# Designing a minibinder against a bacterial polymerase beta nucleotidyltransferase domain

The binder covers a patch of aromatic and aliphatic side chains on a helical part of the target, bordered by lysines and by a strand carrying aspartates. The target is a bacterial polymerase beta nucleotidyltransferase domain-containing protein, or possibly one domain of it.

Target sequence: MITKNEKEIILRCAQEYNVSSIYLFGSSSEEKIEANDIDIGVKGIEPKSFFKFYAELVKKLPKPVDLVDLSKKSLFNKLIEETGVRIYG

Starting binder, 68 residues: SSEKMYYAMQVLKNLPKQLIADAIYIYNEEVKERGPGNVDKKKVAKKIIKSAKKRIKNAMEVVEDILN

Here is the predicted structure of the unmutated complex.
């Protein structure tokens, strides 16, 4: 699971970029003491903003960031939405 | 600076992941439409190329902004 500070950073960035929702997945969504990577799915982000949003998260977060665009339906994205933890939207 | 280079490299590292995800999505949509084994390969290839060009353009704009 991510820390409270990491979550707060993600939520502020989500608001700044007007995204619809944010999901945590992988180790970031598990009830472990600490996650090694921050695994994030984003839904409803403007296509031109996706990599800007990713770069901002990389700059502000203290761990490697994996960002997935959930805008398109796929088996992997559906699994993230079904089994991940929605923290925004 | 070395921070800017690191951020730009992370964008470049993430880009192939999005290209692969988009290609899989496009292929799977064609399978849903026509059934497995009946995929219109030329139609799929055109969609994949168009999608990739847009993703690459968006990523490169961010890399340029980071390094400039």

All structures and binding outcomes here are computed predictions, and none has been measured in an assay.

At the start, binder V11, L15, Q18, A59 and V62 surround target F51. Binder Y7, Q10 and N14 cover the stretch containing target Y54, V58 and K59. At the rim, binder K17, D22 and R55 form salt bridges with target D66, K72 and D69, respectively. Each round mutates the incumbent, meaning the best design so far.

## 1. S to Q at position 51

Grafting this mutation onto the starting binder improves its predicted grip on the target. Position 51, in helix 2, only grazes target K72 with either side chain, so the contacts do not explain the gain. Glutamine's greater preference for helices may contribute. Q51 is carried forward.

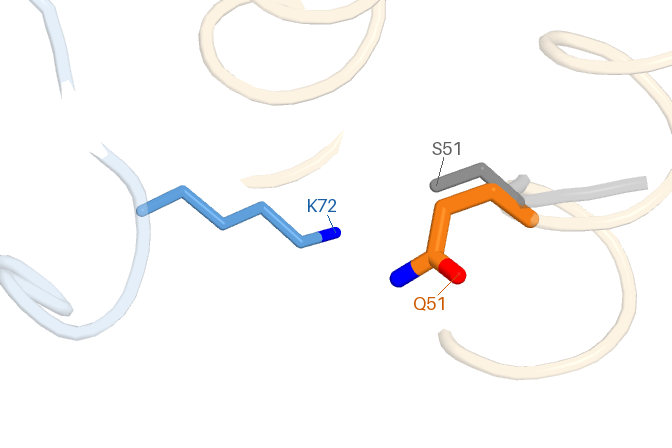
S to Q at position 51 beside target K72, with the old side chain gray, the new one orange and the target blue. Dashes in these pictures mark polar contacts in a single prediction; a bond that most other predictions lack is treated as absent in the text.

## 2. Q to T at position 18

Within the binder, this change sharply decreases predicted affinity. Q18, in helix 1, rests against target F50 and F51 and hydrogen bonds to the backbone of target L67. With threonine, no reliable binding pose emerges. A short, beta-branched residue probably cannot span that distance, and it also suits a helix less well. Q18 stays.

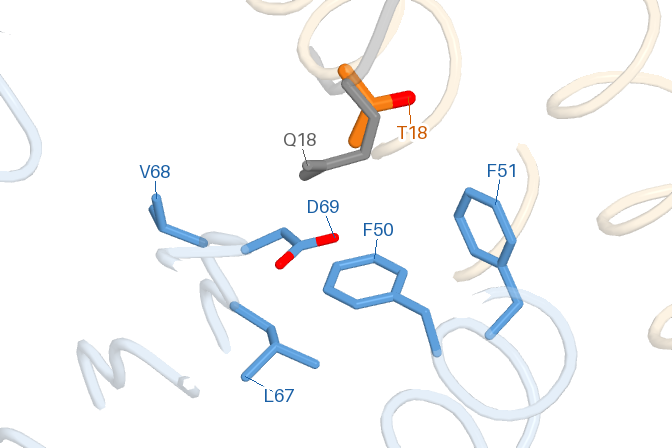
Q to T at position 18, overlaid on the earlier pose near target F50, F51 and L67.

## 3. V to A at position 31

Compared with the incumbent, this mutation produces much looser predicted binding. V31, in helix 1, has no consistent contact with the target, yet the alanine variant cannot be placed with confidence. The interface offers no explanation, though valine may support the binder's own fold. The mutation is dropped.

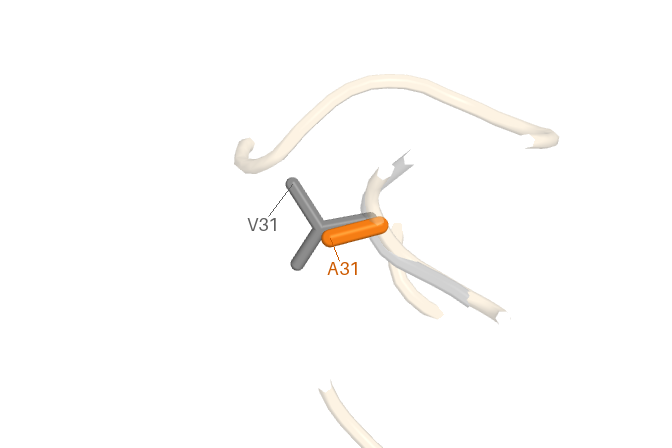
V to A at position 31, overlaid on the earlier pose, with no target residue near enough to draw.

## 4. Q to I at position 18

This change hurts predicted binding. Isoleucine keeps the packing against target F50 and F51, but its side chain cannot hydrogen bond to the backbone of target L67. In this incumbent, hydrophobic contact alone seems an incomplete substitute, and beta branching may add a cost. Q18 stays again.

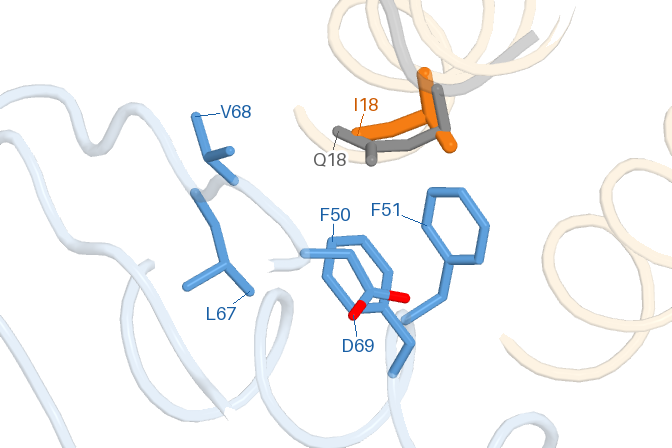
Q to I at position 18 near target F50, F51 and L67.

## 5. L to I at position 15, A to D at position 59

The predicted binding outlook for this pair is strongly negative. Binder L15 in helix 1 and A59 in helix 2 both touch target F51, and the variant has no dependable pose. Burying a carboxylate beside an aromatic ring is a plausible cause, but reshaping position 15 could also matter. Neither mutation is kept.

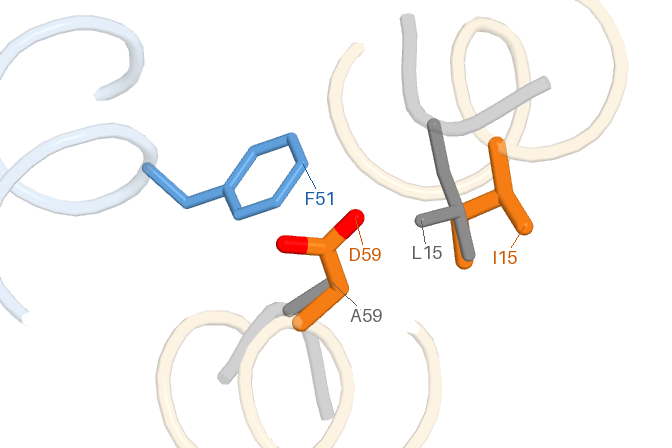
L to I at position 15 and A to D at position 59, overlaid on the earlier pose around target F51.

## 6. Q to N at position 10

In this variant, predicted recognition of the target is far poorer than in the incumbent. Q10 lies against target V58 from helix 1, whereas asparagine leaves the docking uncertain. The amide survives but the side chain is a methylene shorter, which suggests that reach or helix stability matters here. Q10 stays.

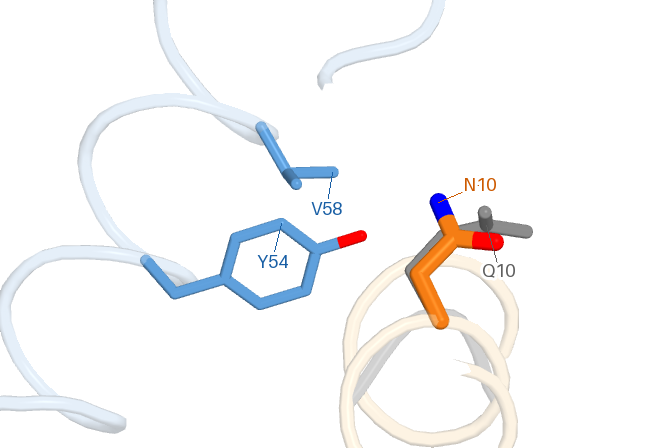
Q to N at position 10, overlaid on the earlier pose beside target Y54 and V58.

## 7. V to F at position 11, N to E at position 58

Grafting these mutations onto the incumbent greatly loosens its predicted grip. Binder V11 sits against target F51 and Y54, while binder N58 touches target K48 and hydrogen bonds to the backbone of target P47.

The variant docks differently. Its F11 meets target F50 and Y54, with a backbone hydrogen bond to the latter, and its E58 ends up at target K72. The phenyl ring may be too large for the valine's space, although its effect is not isolated. Both mutations are dropped.

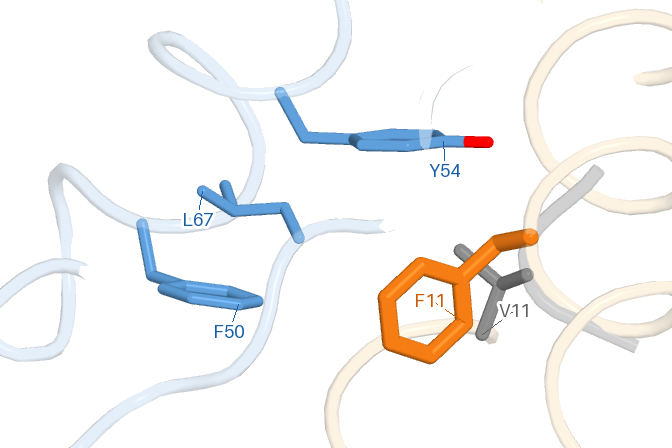
V to F at position 11 near target F50, Y54 and L67, with the old binder overlaid on the new pose.

## 8. Y to E at position 7, Q to M at position 10

These changes markedly decrease the binder's expected affinity. In helix 1, Y7 covers target V58 and K59, and Q10 also leans on that valine. The variant yields no trustworthy pose. Glutamate could in principle pair with the lysine, but losing the ring's broad surface may cost more, and methionine's share is unknown. The incumbent stands.

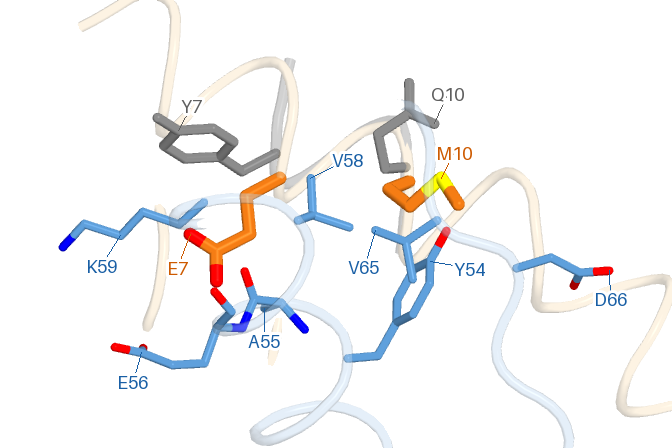
Y to E at position 7 and Q to M at position 10, overlaid on the earlier pose near target Y54, V58 and K59.

## 9. Q to R at position 18, Y to F at position 25

This pair produces far looser modelled binding than the incumbent, with no reliable placement. Arginine would bring a bulky charge to where binder Q18 meets target F50, F51 and L67. Phenylalanine removes the hydroxyl from binder Y25, which lies along target K72 and K73. The arginine looks more disruptive, but either could be responsible, and neither is kept.

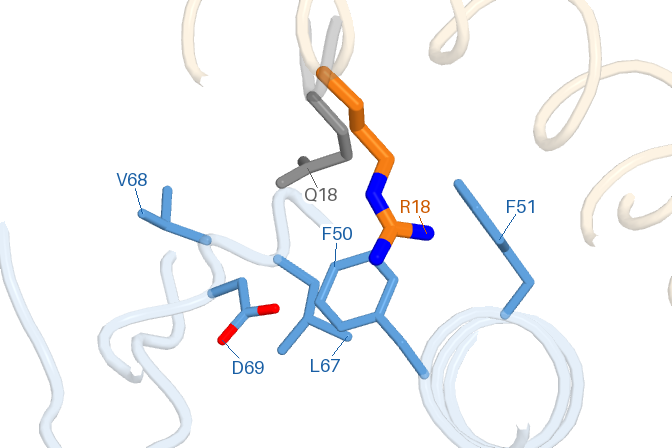
Q to R at position 18, overlaid on the earlier pose near target F50, F51 and L67.

## 10. Y to L at position 25, V to I at position 62

These changes badly hurt predicted binding. The binder gives up its ring beside target K72 and K73 and adds bulk in helix 2, where V62 meets target F51 and K52. The resulting pose is too uncertain to read. Lost surface at the loop or crowding at the center could each account for it. The incumbent is unchanged.

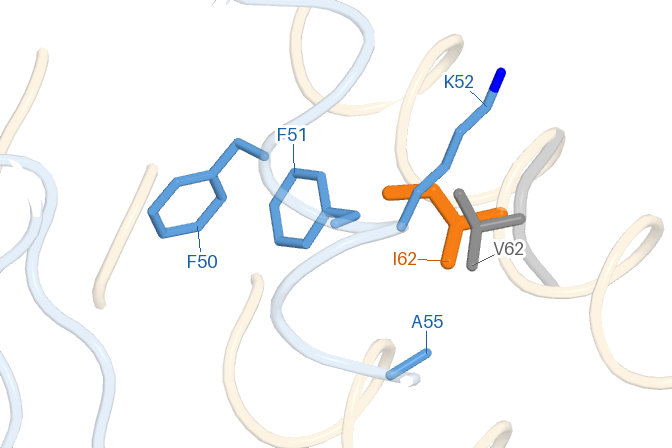
V to I at position 62, overlaid on the earlier pose near target F51, K52 and A55.

## 11. Q to V at position 10, A to V at position 59

The computed binding outlook is strongly negative. Binder Q10 contacts target V58 and binder A59 contacts target F51, but with valines no convincing pose appears. Valine shortens the first side chain, enlarges the second and favors helices less than either, so several causes are possible. Both are dropped.

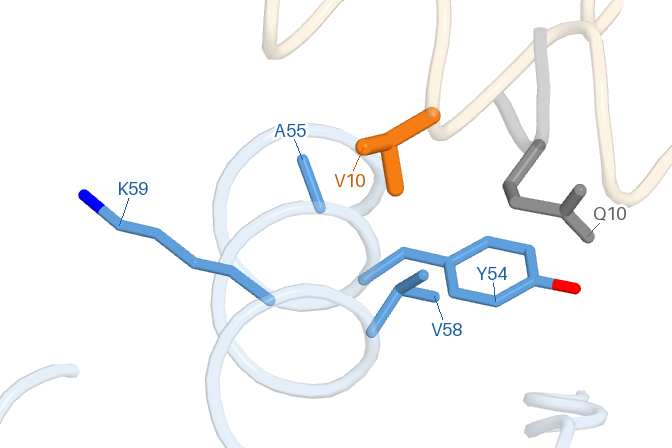
Q to V at position 10 near target Y54 and V58.

## 12. N to E at position 14, Y to W at position 25

Predicted recognition in this variant is poorer than in the incumbent. N14, in helix 1, touches target Y54 and hydrogen bonds to the backbone of target L67. Glutamate lacks that bond and lies against target F51 and Y54, probably an uncomfortable setting for a charge. Binder W25 keeps target K72 but loses K73, and binder N58 loses its bond to target P47. The incumbent stays.

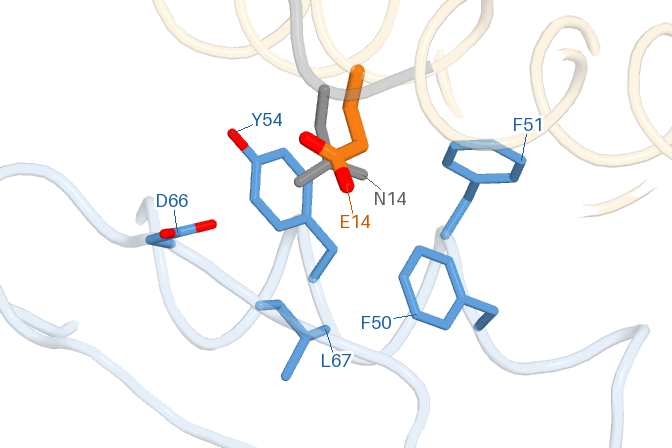
N to E at position 14 near target F51, Y54 and L67.

## 13. Y to R at position 6, I to N at position 66

Adding these mutations to the incumbent greatly loosens its modelled grip. Binder Y6 in helix 1 only brushes target V58, as I66 in helix 2 does target A55. Such light contacts do not explain why the variant lacks a dependable pose. The more polar replacements may disturb packing within the binder. Neither is kept.

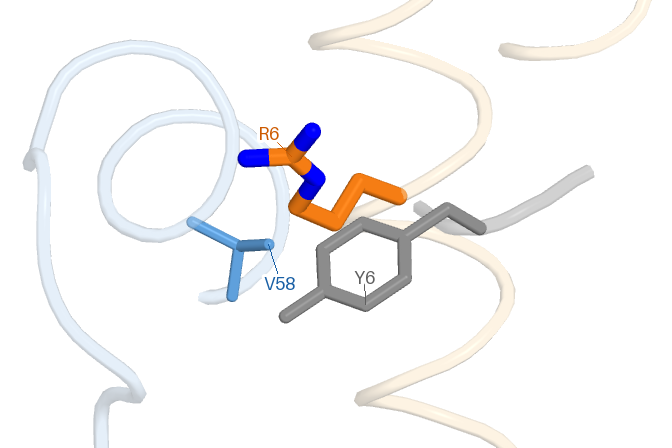
Y to R at position 6, overlaid on the earlier pose beside target V58.

## 14. Y to L at position 6, N to Q at position 14

Within the binder, these changes sharply decrease computed affinity, and the docking becomes uncertain. Leucine removes a ring that skims target V58. Glutamine lengthens the side chain that meets target Y54 and L67, perhaps pushing a polar amide into the aromatic patch. The effects cannot be separated, and both mutations are dropped.

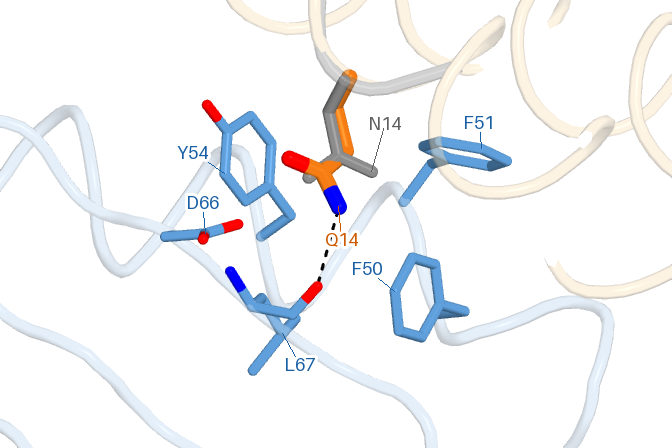
N to Q at position 14 near target F50, F51, Y54 and L67.

## 15. Y to W at position 7, N to L at position 14

Compared with the incumbent, this pair produces much tighter predicted binding. Binder W7 covers target V58 and K59, as tyrosine does. Binder L14 gives up asparagine's hydrogen bond and nestles against target F50, F51 and Y54.

The gain comes despite other losses: binder Q18 no longer touches target F51 or bonds to target L67, and binder N58 loses its bond to target P47. Filling the aromatic patch with a nonpolar side chain plausibly outweighs these, though the larger ring at position 7 may share the credit. Both mutations are carried forward.

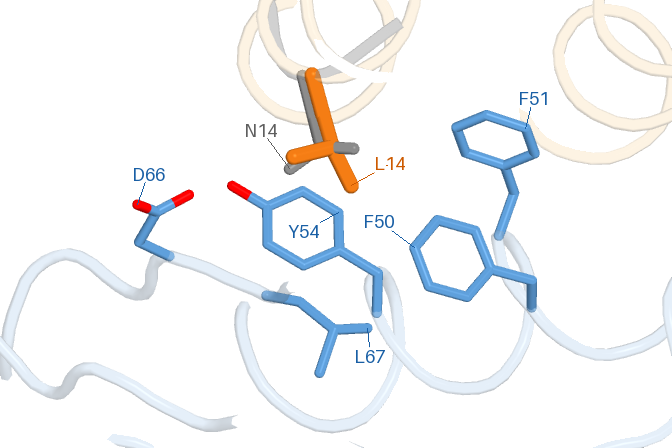
N to L at position 14 near target F50, F51, Y54 and L67.

## 16. E to Q at position 3, P to A at position 16

These changes help predicted binding. Neither helix 1 position holds a steady contact with the target before or after, although binder N58 regains its bond to the backbone of target P47. Proline interrupts helical hydrogen bonding, so alanine may steady the helix, and removing the charge at position 3 could also contribute. Both join the incumbent.

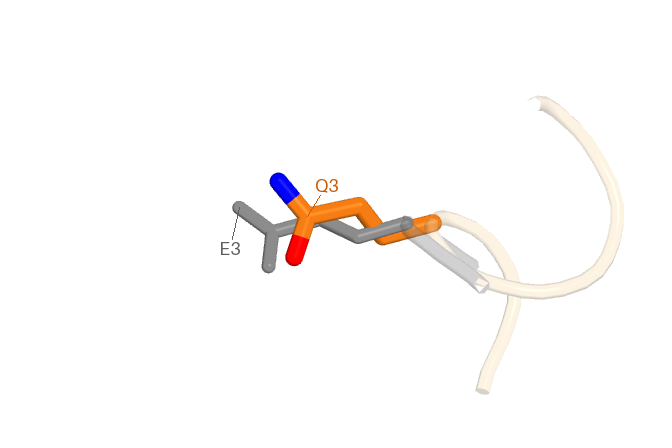
E to Q at position 3, with no target residue near enough to draw.

## 17. Q to T at position 51

The predicted binding outlook is roughly neutral. Threonine loses glutamine's glancing contact with target K72, while binder Y25 picks up target S74. Direct contact from position 51 therefore appears to matter little. The incumbent keeps Q51.

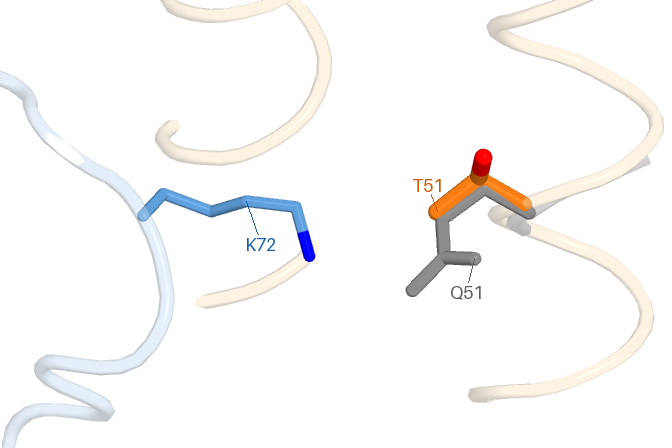
Q to T at position 51 beside target K72.

## 18. V to A at position 11, R to N at position 55

This variant is expected to recognize the target less well than the incumbent. Alanine scarcely reaches target F51 and Y54, where valine packs. In helix 2, N55 still touches target F51 but loses arginine's salt bridge to target D69. Removing a like charge near target K72 and gaining contact between binder W7 and target V58 apparently do not compensate. Neither mutation is kept.

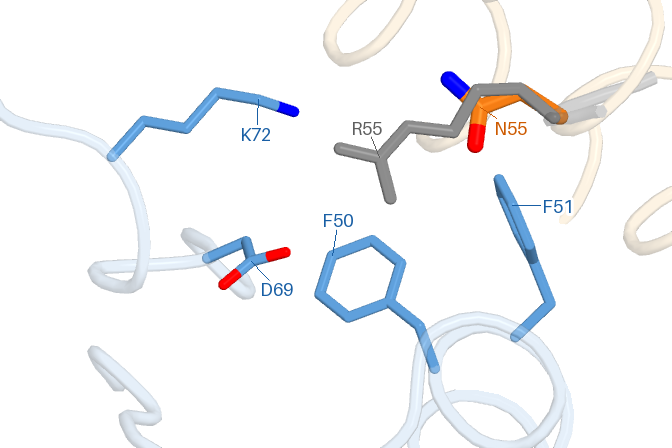
R to N at position 55 near target F51, D69 and K72.

## The resulting design

The best design is the round 16 incumbent, predicted to bind far better than the start. It carries E to Q at position 3, Y to W at position 7, N to L at position 14, P to A at position 16 and S to Q at position 51, and its interface is modelled with confidence.

Final sequence: SSQKMYWAMQVLKLLAKQLIADAIYIYNEEVKERGPGNVDKKKVAKKIIKQAKKRIKNAMEVVEDILN

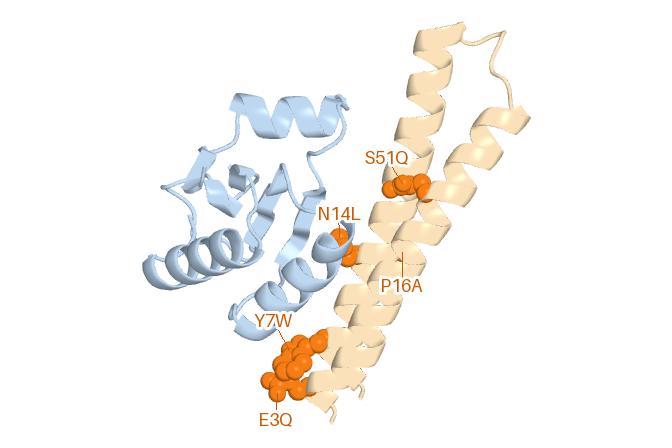
The whole final complex, with the target pale blue, the binder pale orange and the side chains that differ from the start as orange spheres.

## What this target wants from a binder

The predictions favor close-fitting nonpolar side chains over target F50, F51 and Y54. Binder V11, L14, L15, A59 and V62 supply them, flanked by a large aromatic at position 7 and glutamines at positions 10 and 18.

At the rim, the favored design pairs binder K17 and R55 with target D66 and D69, and binder D22 with target K72, although no round isolates these salt bridges. It also keeps binder Y25 against target K72 and the amide of binder N58 at the backbone of target P47.

The predictions disfavor shortening position 10, beta branching at position 18 and trimming binder V31, even though it lies off the interface. Paired mutations suggest, less firmly, avoiding new charges against the aromatic patch, size changes at positions 11, 59 and 62, loss of the ring at position 6 or 7, and proline within helix 1.